Side-chain recognition between a minibinder and an mRNA interferase

A tyrosine, flanked by leucine and proline in a loop, was the most distinctive residue of the site on this mRNA interferase. The site also took in part of a helix and the arginine-bearing tail beyond it. All structures and binding outcomes described here came from computation, and none was measured.

Target sequence: MVATGRGSMGKTISVVERGEVYLVRFDPVEGSEVGKTRPALIIQNDIANRTSPVTIVAAISSQFNPSHLYPTEVLIKAGEAGLTIDSVALFNQIRTLDKARLLSLLGKIEPQTMLEVERAIKISLGLLRRPAK

Starting binder sequence: MENEEEASQIFQQLQKLINMIADGDFKDDKEIKEFIEEMKERFKGNKPLSKFLRKLIKSLDNGTPLEAIVQQIISFMKDLDRIQRILKKAKQ

Predicted structure:
């Protein structure tokens, strides 16, 4: 089967940073089926990124309506973070992943894009408050 | 009102409203309602939108949590998107 893949799997990614984009294996491997590989954005804080075997990601998709970008979608333009086509990070698709599912680093989003990411996270998770009087 | 340009403008204004709420760029619900009232006037010929915006104001007056307010807006944006796809498909 795939028992001989030790050399190509020799280095587990152990340190990631918030804002990095990785190729990620989202689905488990079943029988003759190979899991899907898709880009994903690291959104977990860097203290946890250094100390935990897991991280938190948002899925990235190239299928979106450019005329109607929803508030839980953040555009990452082609050329940003190692992406070759305009894509969106999806904050209705947040999940915790074992770092073993991270295959390769593609790049890192720009700081201005991270501000949009933080807003989309607040919207998606309901972290919205009325101001104190 | 049913054209793509108006639908896109409505979508954009609802995005701005959600961003205002998410950024905390308001002193109290009065500022949120002022934004909604401006939308009501700007798009007053759009009856589905006007009905939704009145419902939204009532929700705010009842003290509805902001996350529920935002989800109502997102739900309407999805409805608007669906209706526009149906109308576009029917014209082909």
């Amino acid at each position: 089967m795939v028992a001989t893949g030790r050399g190509s799997m020799g280095k587990t990614i152990s340190v990631v940073e918030r804002g990095e984009v990785y190729l990620v294996r989202f689905d488990p491997v079943e029988g003759s089926e190979v899991g899907k590989t898709r880009p994903a954005l690291i959104i977990q804080n860097d203290i946890a990124n250094r100390t935990s075997p897991v991280t938190i990601v948002a899925a990235i998709s190239s299928q979106f309506n450019p005329s109607h970008l929803y508030p839980t979608e953040v555009l990452i333009k082609a050329g940003e973070a190692g992406l070759t086509i305009d894509s969106v990070a999806l904050f209705n698709q947040i999940r915790t992943l074992d770092k073993a599912r991270l295959l390769s680093l593609l790049g890192k989003i720009e700081p201005q894009t991270m501000l949009e990411v933080e807003r989309a996270i607040k919207i998606s998770l309901g972290l919205l408050r009325r101001p104190a009087k | 009102m049913e054209n793509e340009e108006e639908a896109s403008q409505i979508f954009q204004q609802l995005q701005k409203l959600i961003n205002m709420i998410a950024d905390g760029d308001f002193k109290d619900d009065k500022e949120i309602k002022e934004f909604i009232e401006e939308m009501k006037e700007r798009f007053k010929g759009n009856k589905p939108l006007s009905k939704f915006l009145r419902k939204l104001i009532k929700s705010l007056d009842n003290g509805t949590p902001l996350e529920a307010i935002v989800q109502q807006i997102i739900s309407f944006m999805k409805d608007l998107d669906r209706i526009q796809r149906i109308l576009k498909k029917a014209k082909q």

The binder's first and fourth helices met the target loop around Tyr70 and Pro71. The first also reached Arg119 and Ile123 of the target helix, while the fourth and nearby residues met the tail from Gly126 to Pro131. Each variant was compared with its parent, the best design up to that point.

The predicted outcome for A22V/F26Y/L66F/K78E was a large loss. In the parent, the binder's Ala22 lay against target Arg119 and Ile123, Phe26 and Leu66 against the tail, and Lys78 against target Tyr70. The variant could not be placed reliably on the target, and no single replacement could be blamed.

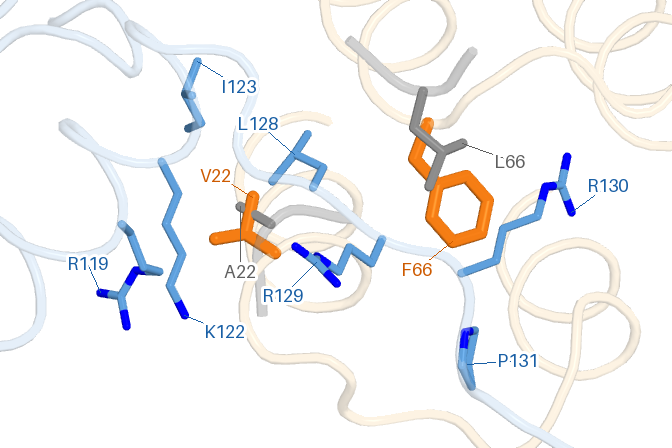
A22V and L66F near target Arg119, Ile123 and Leu128 to Pro131, with old side chains in gray, new ones in orange and target residues in blue. Each close-up shows one of several predicted models, with close polar atoms joined by dashes; the discussion ignores those that don't recur across predictions.

The model put S8Y/L60P/L66W far below the parent, again without a dependable complex. Binder Ser8 had only grazed target Ser67 and His68, and Leu60 had grazed Arg130. Proline may have disrupted the third helix, or tryptophan may have been too bulky beside the tail.

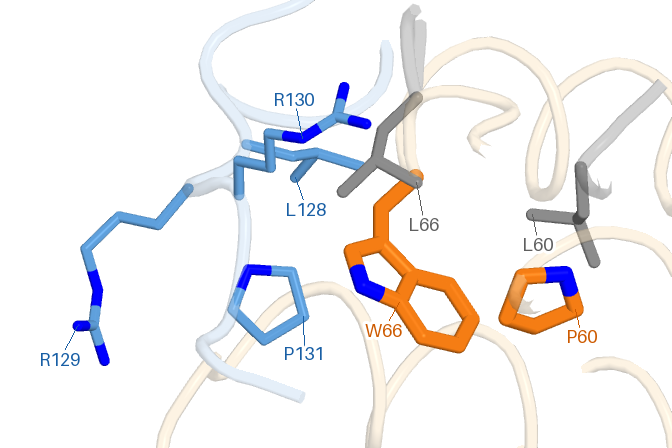
L66W and L60P beside target Leu128, Arg129, Arg130 and Pro131.

All told, N3E/K78P/D79E/D81H was predicted to bind more weakly. The binder's Asp81 had hydrogen-bonded to target His68 and Tyr70, whereas histidine only brushed Asn65 and His68. Proline at 78, a poor helix former, kept little of lysine's contact with Tyr70. Positions 3 and 79 made no lasting contact, so the loss probably arose beside the target loop.

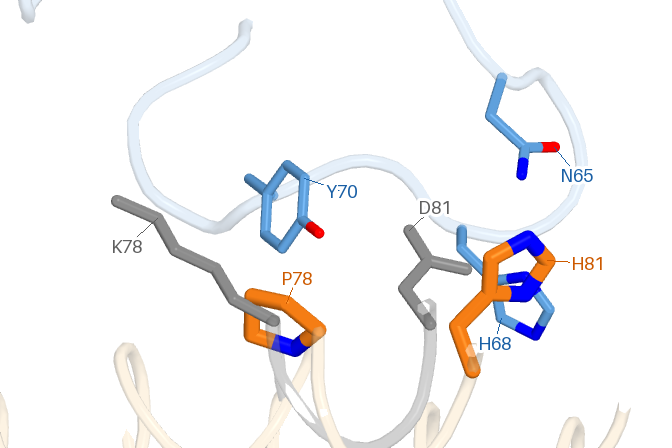
D81H and K78P with target Asn65, His68 and Tyr70.

I18V was expected to leave the binder better able to bind, and it became the parent. Valine, one carbon smaller, rested on target Pro71 and Ile123 just as isoleucine had. Binder Asp23 also settled against target Arg119, perhaps reflecting a closer fit of the first helix, although the contacts did not clearly explain the gain.

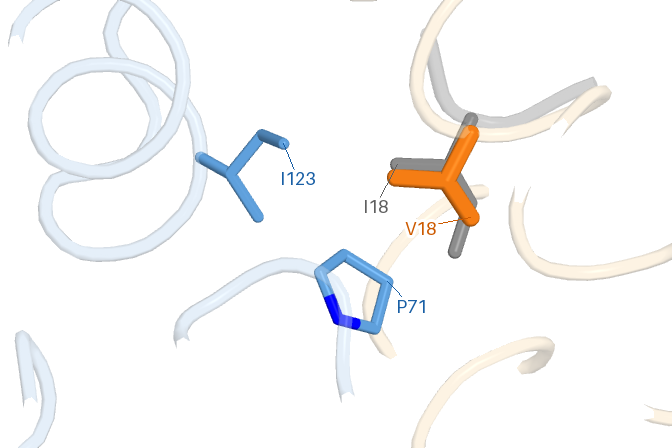
I18V with target Pro71 and Ile123.

According to the model, N19F/E67H/I74M likely enhanced binding, and all three replacements were carried forward. Binder Asn19 had touched only target Arg119, but phenylalanine also covered Pro71 and Ile123. Methionine at 74 extended isoleucine's contact with Pro71 to Thr72 and Ile123. Histidine at 67 stayed against target Gly126, and binder Asp23 lost its recent packing contact. Broader coverage of nonpolar surface plausibly accounted for the joint gain.

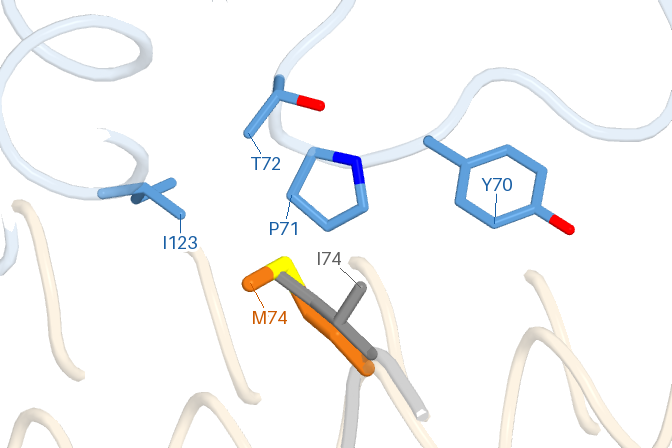
I74M with target Tyr70, Pro71, Thr72 and Ile123.

For D23T/L66Y/M77I, the computed result was a large loss, with no trustworthy binding geometry. Threonine could not supply the charge for binder Asp23's salt bridge to target Arg119. The other replacements put a ring where Leu66 had met target Leu128 to Arg130, and a branched side chain where Met77 had met Pro71. Any of these could have contributed.

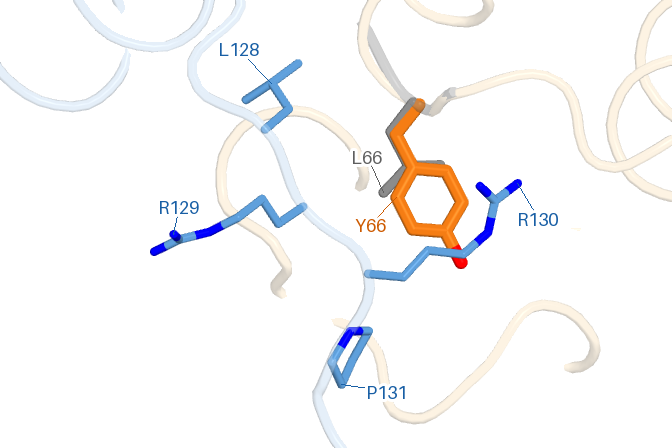
L66Y laid onto the parent's pose, beside target Leu128 to Pro131.

D23Y fell far below the parent in predicted binding. Tyrosine still lay against target Arg119, but the salt bridge was gone, as was binder Ala22's contact with that arginine. This lone replacement suggested that the position needed a negative charge, for which aromatic contact was no substitute.

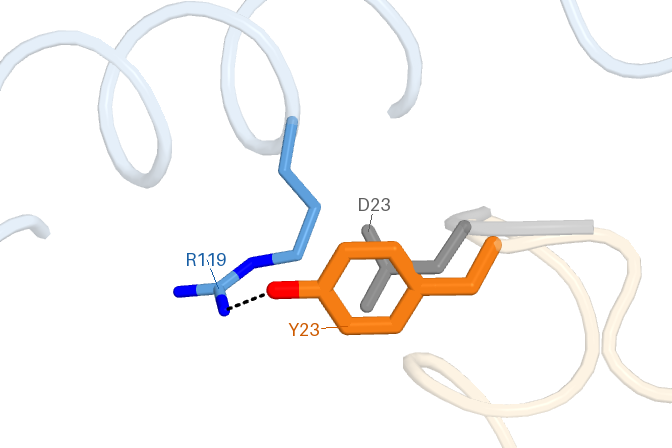
D23Y with target Arg119.

The A22R variant was modelled as binding much more weakly, and no convincing complex emerged. Binder Ala22 had sat against target Arg119 and Ile123, with a backbone hydrogen bond to Lys122. Arginine probably found too little room there and brought positive charge to an already positive surface. Crowding would also fit the earlier variant with valine at this position.

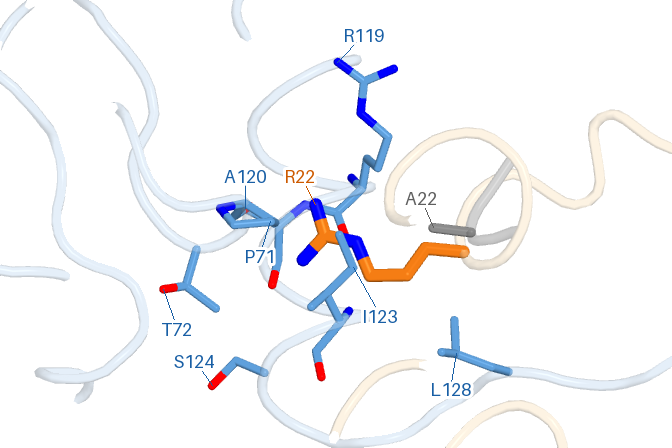
A22R laid onto the parent's pose, among target residues including Pro71, Arg119, Ile123 and Leu128.

Q12H/S59E/L60V/D81F was expected to make the binder more able to bind, and it became the parent. Histidine at 12 formed a hydrogen bond to the backbone of target Ser67, where glutamine had made no lasting contact. Phenylalanine at 81 traded aspartate's hydrogen bonds for packing against target His68, which binder Ser8 now also lay against. Position 59 stayed off the target and position 60 remained marginal, so the gain probably came from the loop contacts.

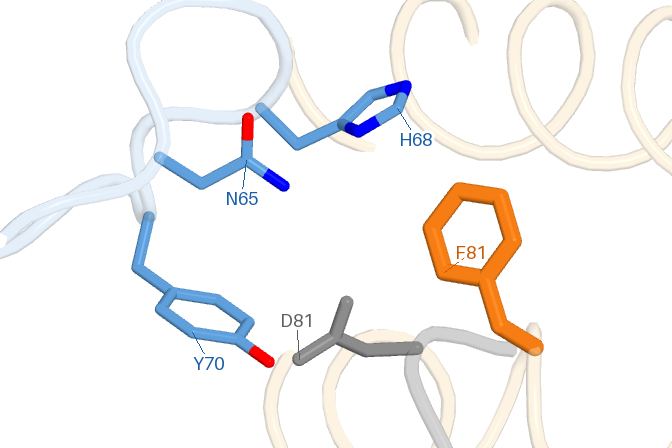
D81F with target Asn65, His68 and Tyr70.

By the model's account, Q15Y/T64Y/M74Y/M77V likely diminished binding greatly. Tyrosine at 15 lay against target Tyr70 and Pro71 but gave up glutamine's hydrogen bond to the Leu69 backbone. Tyrosine at 74 met Tyr70 instead of Pro71, Thr72 and Ile123, and valine at 77 made no lasting contact. Position 64 kept its backbone bond to target Arg130, while binder Ser8 lost His68 and Phe11 lost Leu69. The flexible methionines apparently suited this loop better.

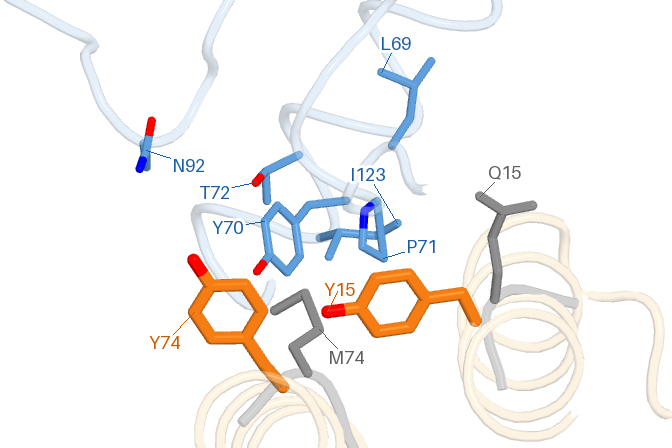
M74Y and Q15Y with target Leu69 to Thr72, Asn92 and Ile123.

The predicted outcome for H67Y was essentially no change, and histidine was retained. Either ring rested on target Gly126, which offered no side chain to distinguish them. Binder Phe26 gained contact with target Arg130, to no evident benefit.

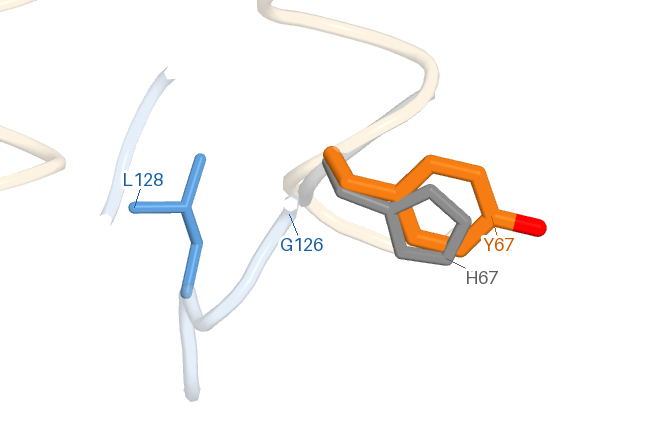
H67Y with target Gly126 and Leu128.

The calculation placed Q15V/P65Y/V70W far below the parent. Valine at 15 touched target Pro71 but could not keep the bond to Leu69, and position 65 remained peripheral. Tryptophan at binder position 70 exchanged valine's contact with target Leu128 for Tyr70, Pro71, Thr72 and Ile123. Binder Met74 lost Ile123, as though displaced, and Phe26 lost Pro131. New tail contacts from binder Ile21, Ile32 and Val60 did not compensate.

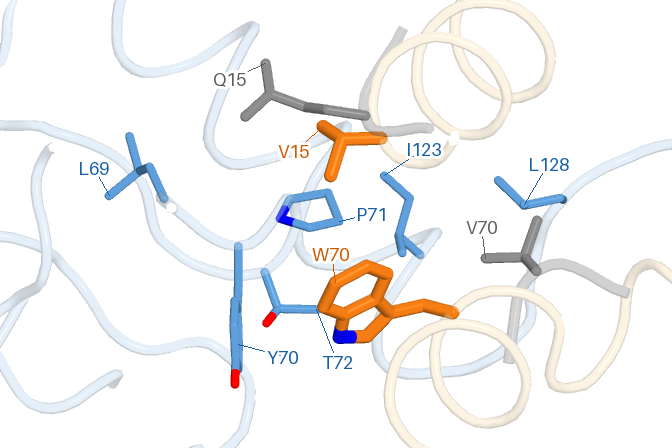
V70W and Q15V with target Leu69 to Thr72, Ile123 and Leu128.

Overall, D23A/K27R/P65N/H67F was predicted to bind far more weakly. Alanine at 23 abandoned the salt bridge to target Arg119, and binder Ala22 lost its hold on Arg119 and Lys122. Phenylalanine at 67 added contact with target Leu128, while positions 27 and 65 still only skimmed the tail. Given D23Y, the missing charge was the likeliest cause.

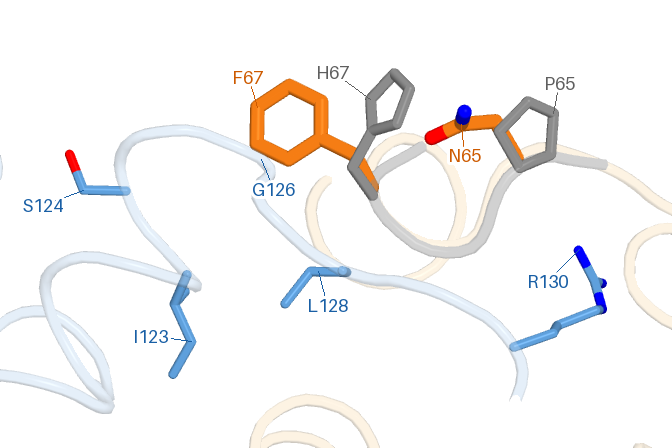
H67F and P65N with target Ile123, Gly126, Leu128 and Arg130.

F11Y/T64V/L80V/F81H was expected to leave the binder less able to bind. Tyrosine at 11 hydrogen-bonded to the backbone of target His68 and Leu69 but lost phenylalanine's packing against Leu69 and Tyr70. Histidine at 81 still met His68, valine at 64 kept the backbone bond to target Arg130, and position 80 stayed off the target. Binder Ser8 lost His68, and Ala22 lost its bond to Lys122. The new hydrogen bonds apparently did not repay these losses.

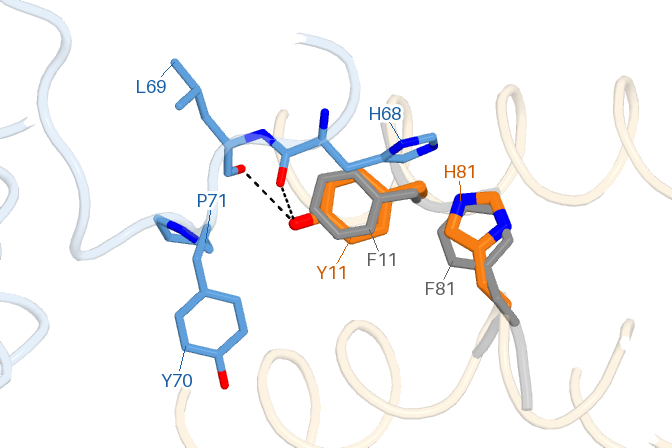
F11Y and F81H with target His68, Leu69, Tyr70 and Pro71.

In the model, K78H likely had little effect on binding, and lysine was kept. Histidine lay against target Tyr70 as lysine had, suggesting that this contact did not require a full positive charge.

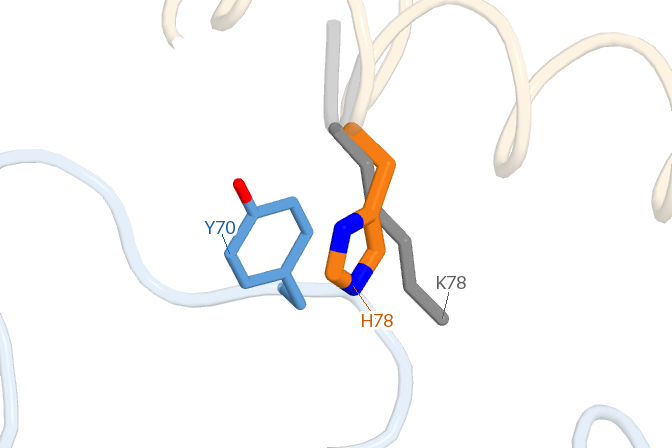
K78H with target Tyr70.

The computed outcome for Q15I/A22L/D23R/L66F was a large loss, and the binder's position was left uncertain. The replacements removed the side chain that bonded to target Leu69, enlarged the alanine beside Ile123, put a like charge opposite Arg119 and added a ring beside the tail. Each echoed an earlier loss, but their effects could not be separated.

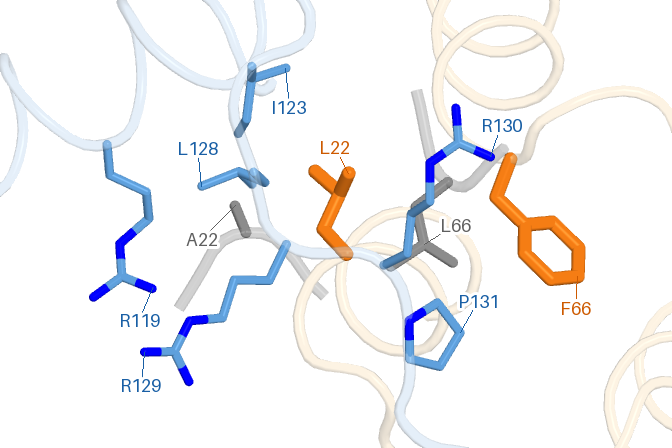
A22L and L66F near target Arg119, Ile123 and Leu128 to Pro131.

Prediction put F11M/F19D/L66K/K78D far below the parent, with no credible complex. Binder Phe11 and Phe19 had covered the target loop and helix, Leu66 the tail, and Lys78 target Tyr70. Aspartate beside target Pro71 and Ile123 probably incurred a cost for burying charge, and lysine at 66 may have been repelled by Arg129 and Arg130.

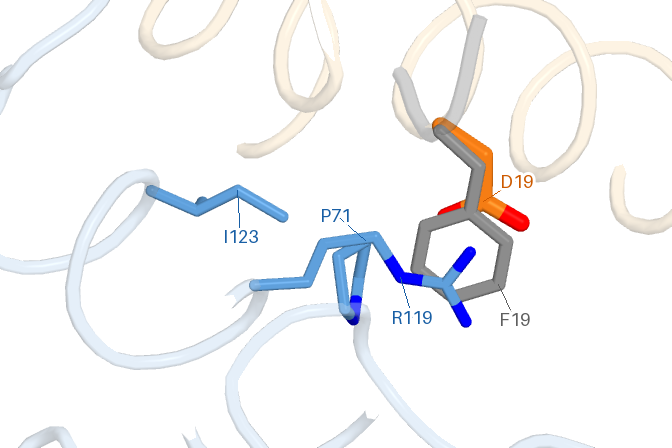
F19D laid onto the parent's pose, with target Pro71, Arg119 and Ile123.

The best design carried Q12H/I18V/N19F/S59E/L60V/E67H/I74M/D81F. Its interface was modelled with confidence, and it was predicted to bind far better than the starting design.

Final binder sequence: MENEEEASQIFHQLQKLVFMIADGDFKDDKEIKEFIEEMKERFKGNKPLSKFLRKLIKEVDNGTPLHAIVQQIMSFMKDLFRIQRILKKAKQ

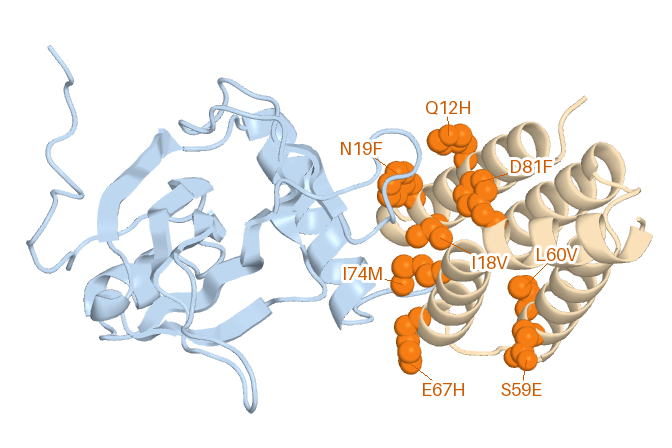
The whole final complex, with the target in pale blue, the binder in pale orange and side chains differing from the start as orange spheres.

The predictions favored a well-fitted nonpolar surface over target Pro71 and Ile123, built from the binder's Val18, Phe19, Met74 and Met77. Beside it they favored a small residue at 22 and an acidic one at 23, paired with target Arg119. Single replacements supported the choices at 18, 22 and 23, while the others rested on combined changes.

Along the target loop from Ser67 to Tyr70, the preferred binder offered phenylalanines at 11 and 81, with His12 and Gln15 hydrogen-bonding to the target backbone. Against the tail it kept the modest aliphatic side chains of Leu66 and Val70, together with Asp29, whose salt bridge to target Arg130 was never tested. Position 67 accepted histidine or tyrosine, and position 78 lysine or histidine.

The predictions argued against enlarging Ala22, removing the charge at 23 or giving up the Gln15 hydrogen bond. They also disfavored variants with proline in the binder's helices or large rings at 66, 70 or 74. Every variant that replaced Leu66 was predicted to bind much more weakly, although that position was never changed alone.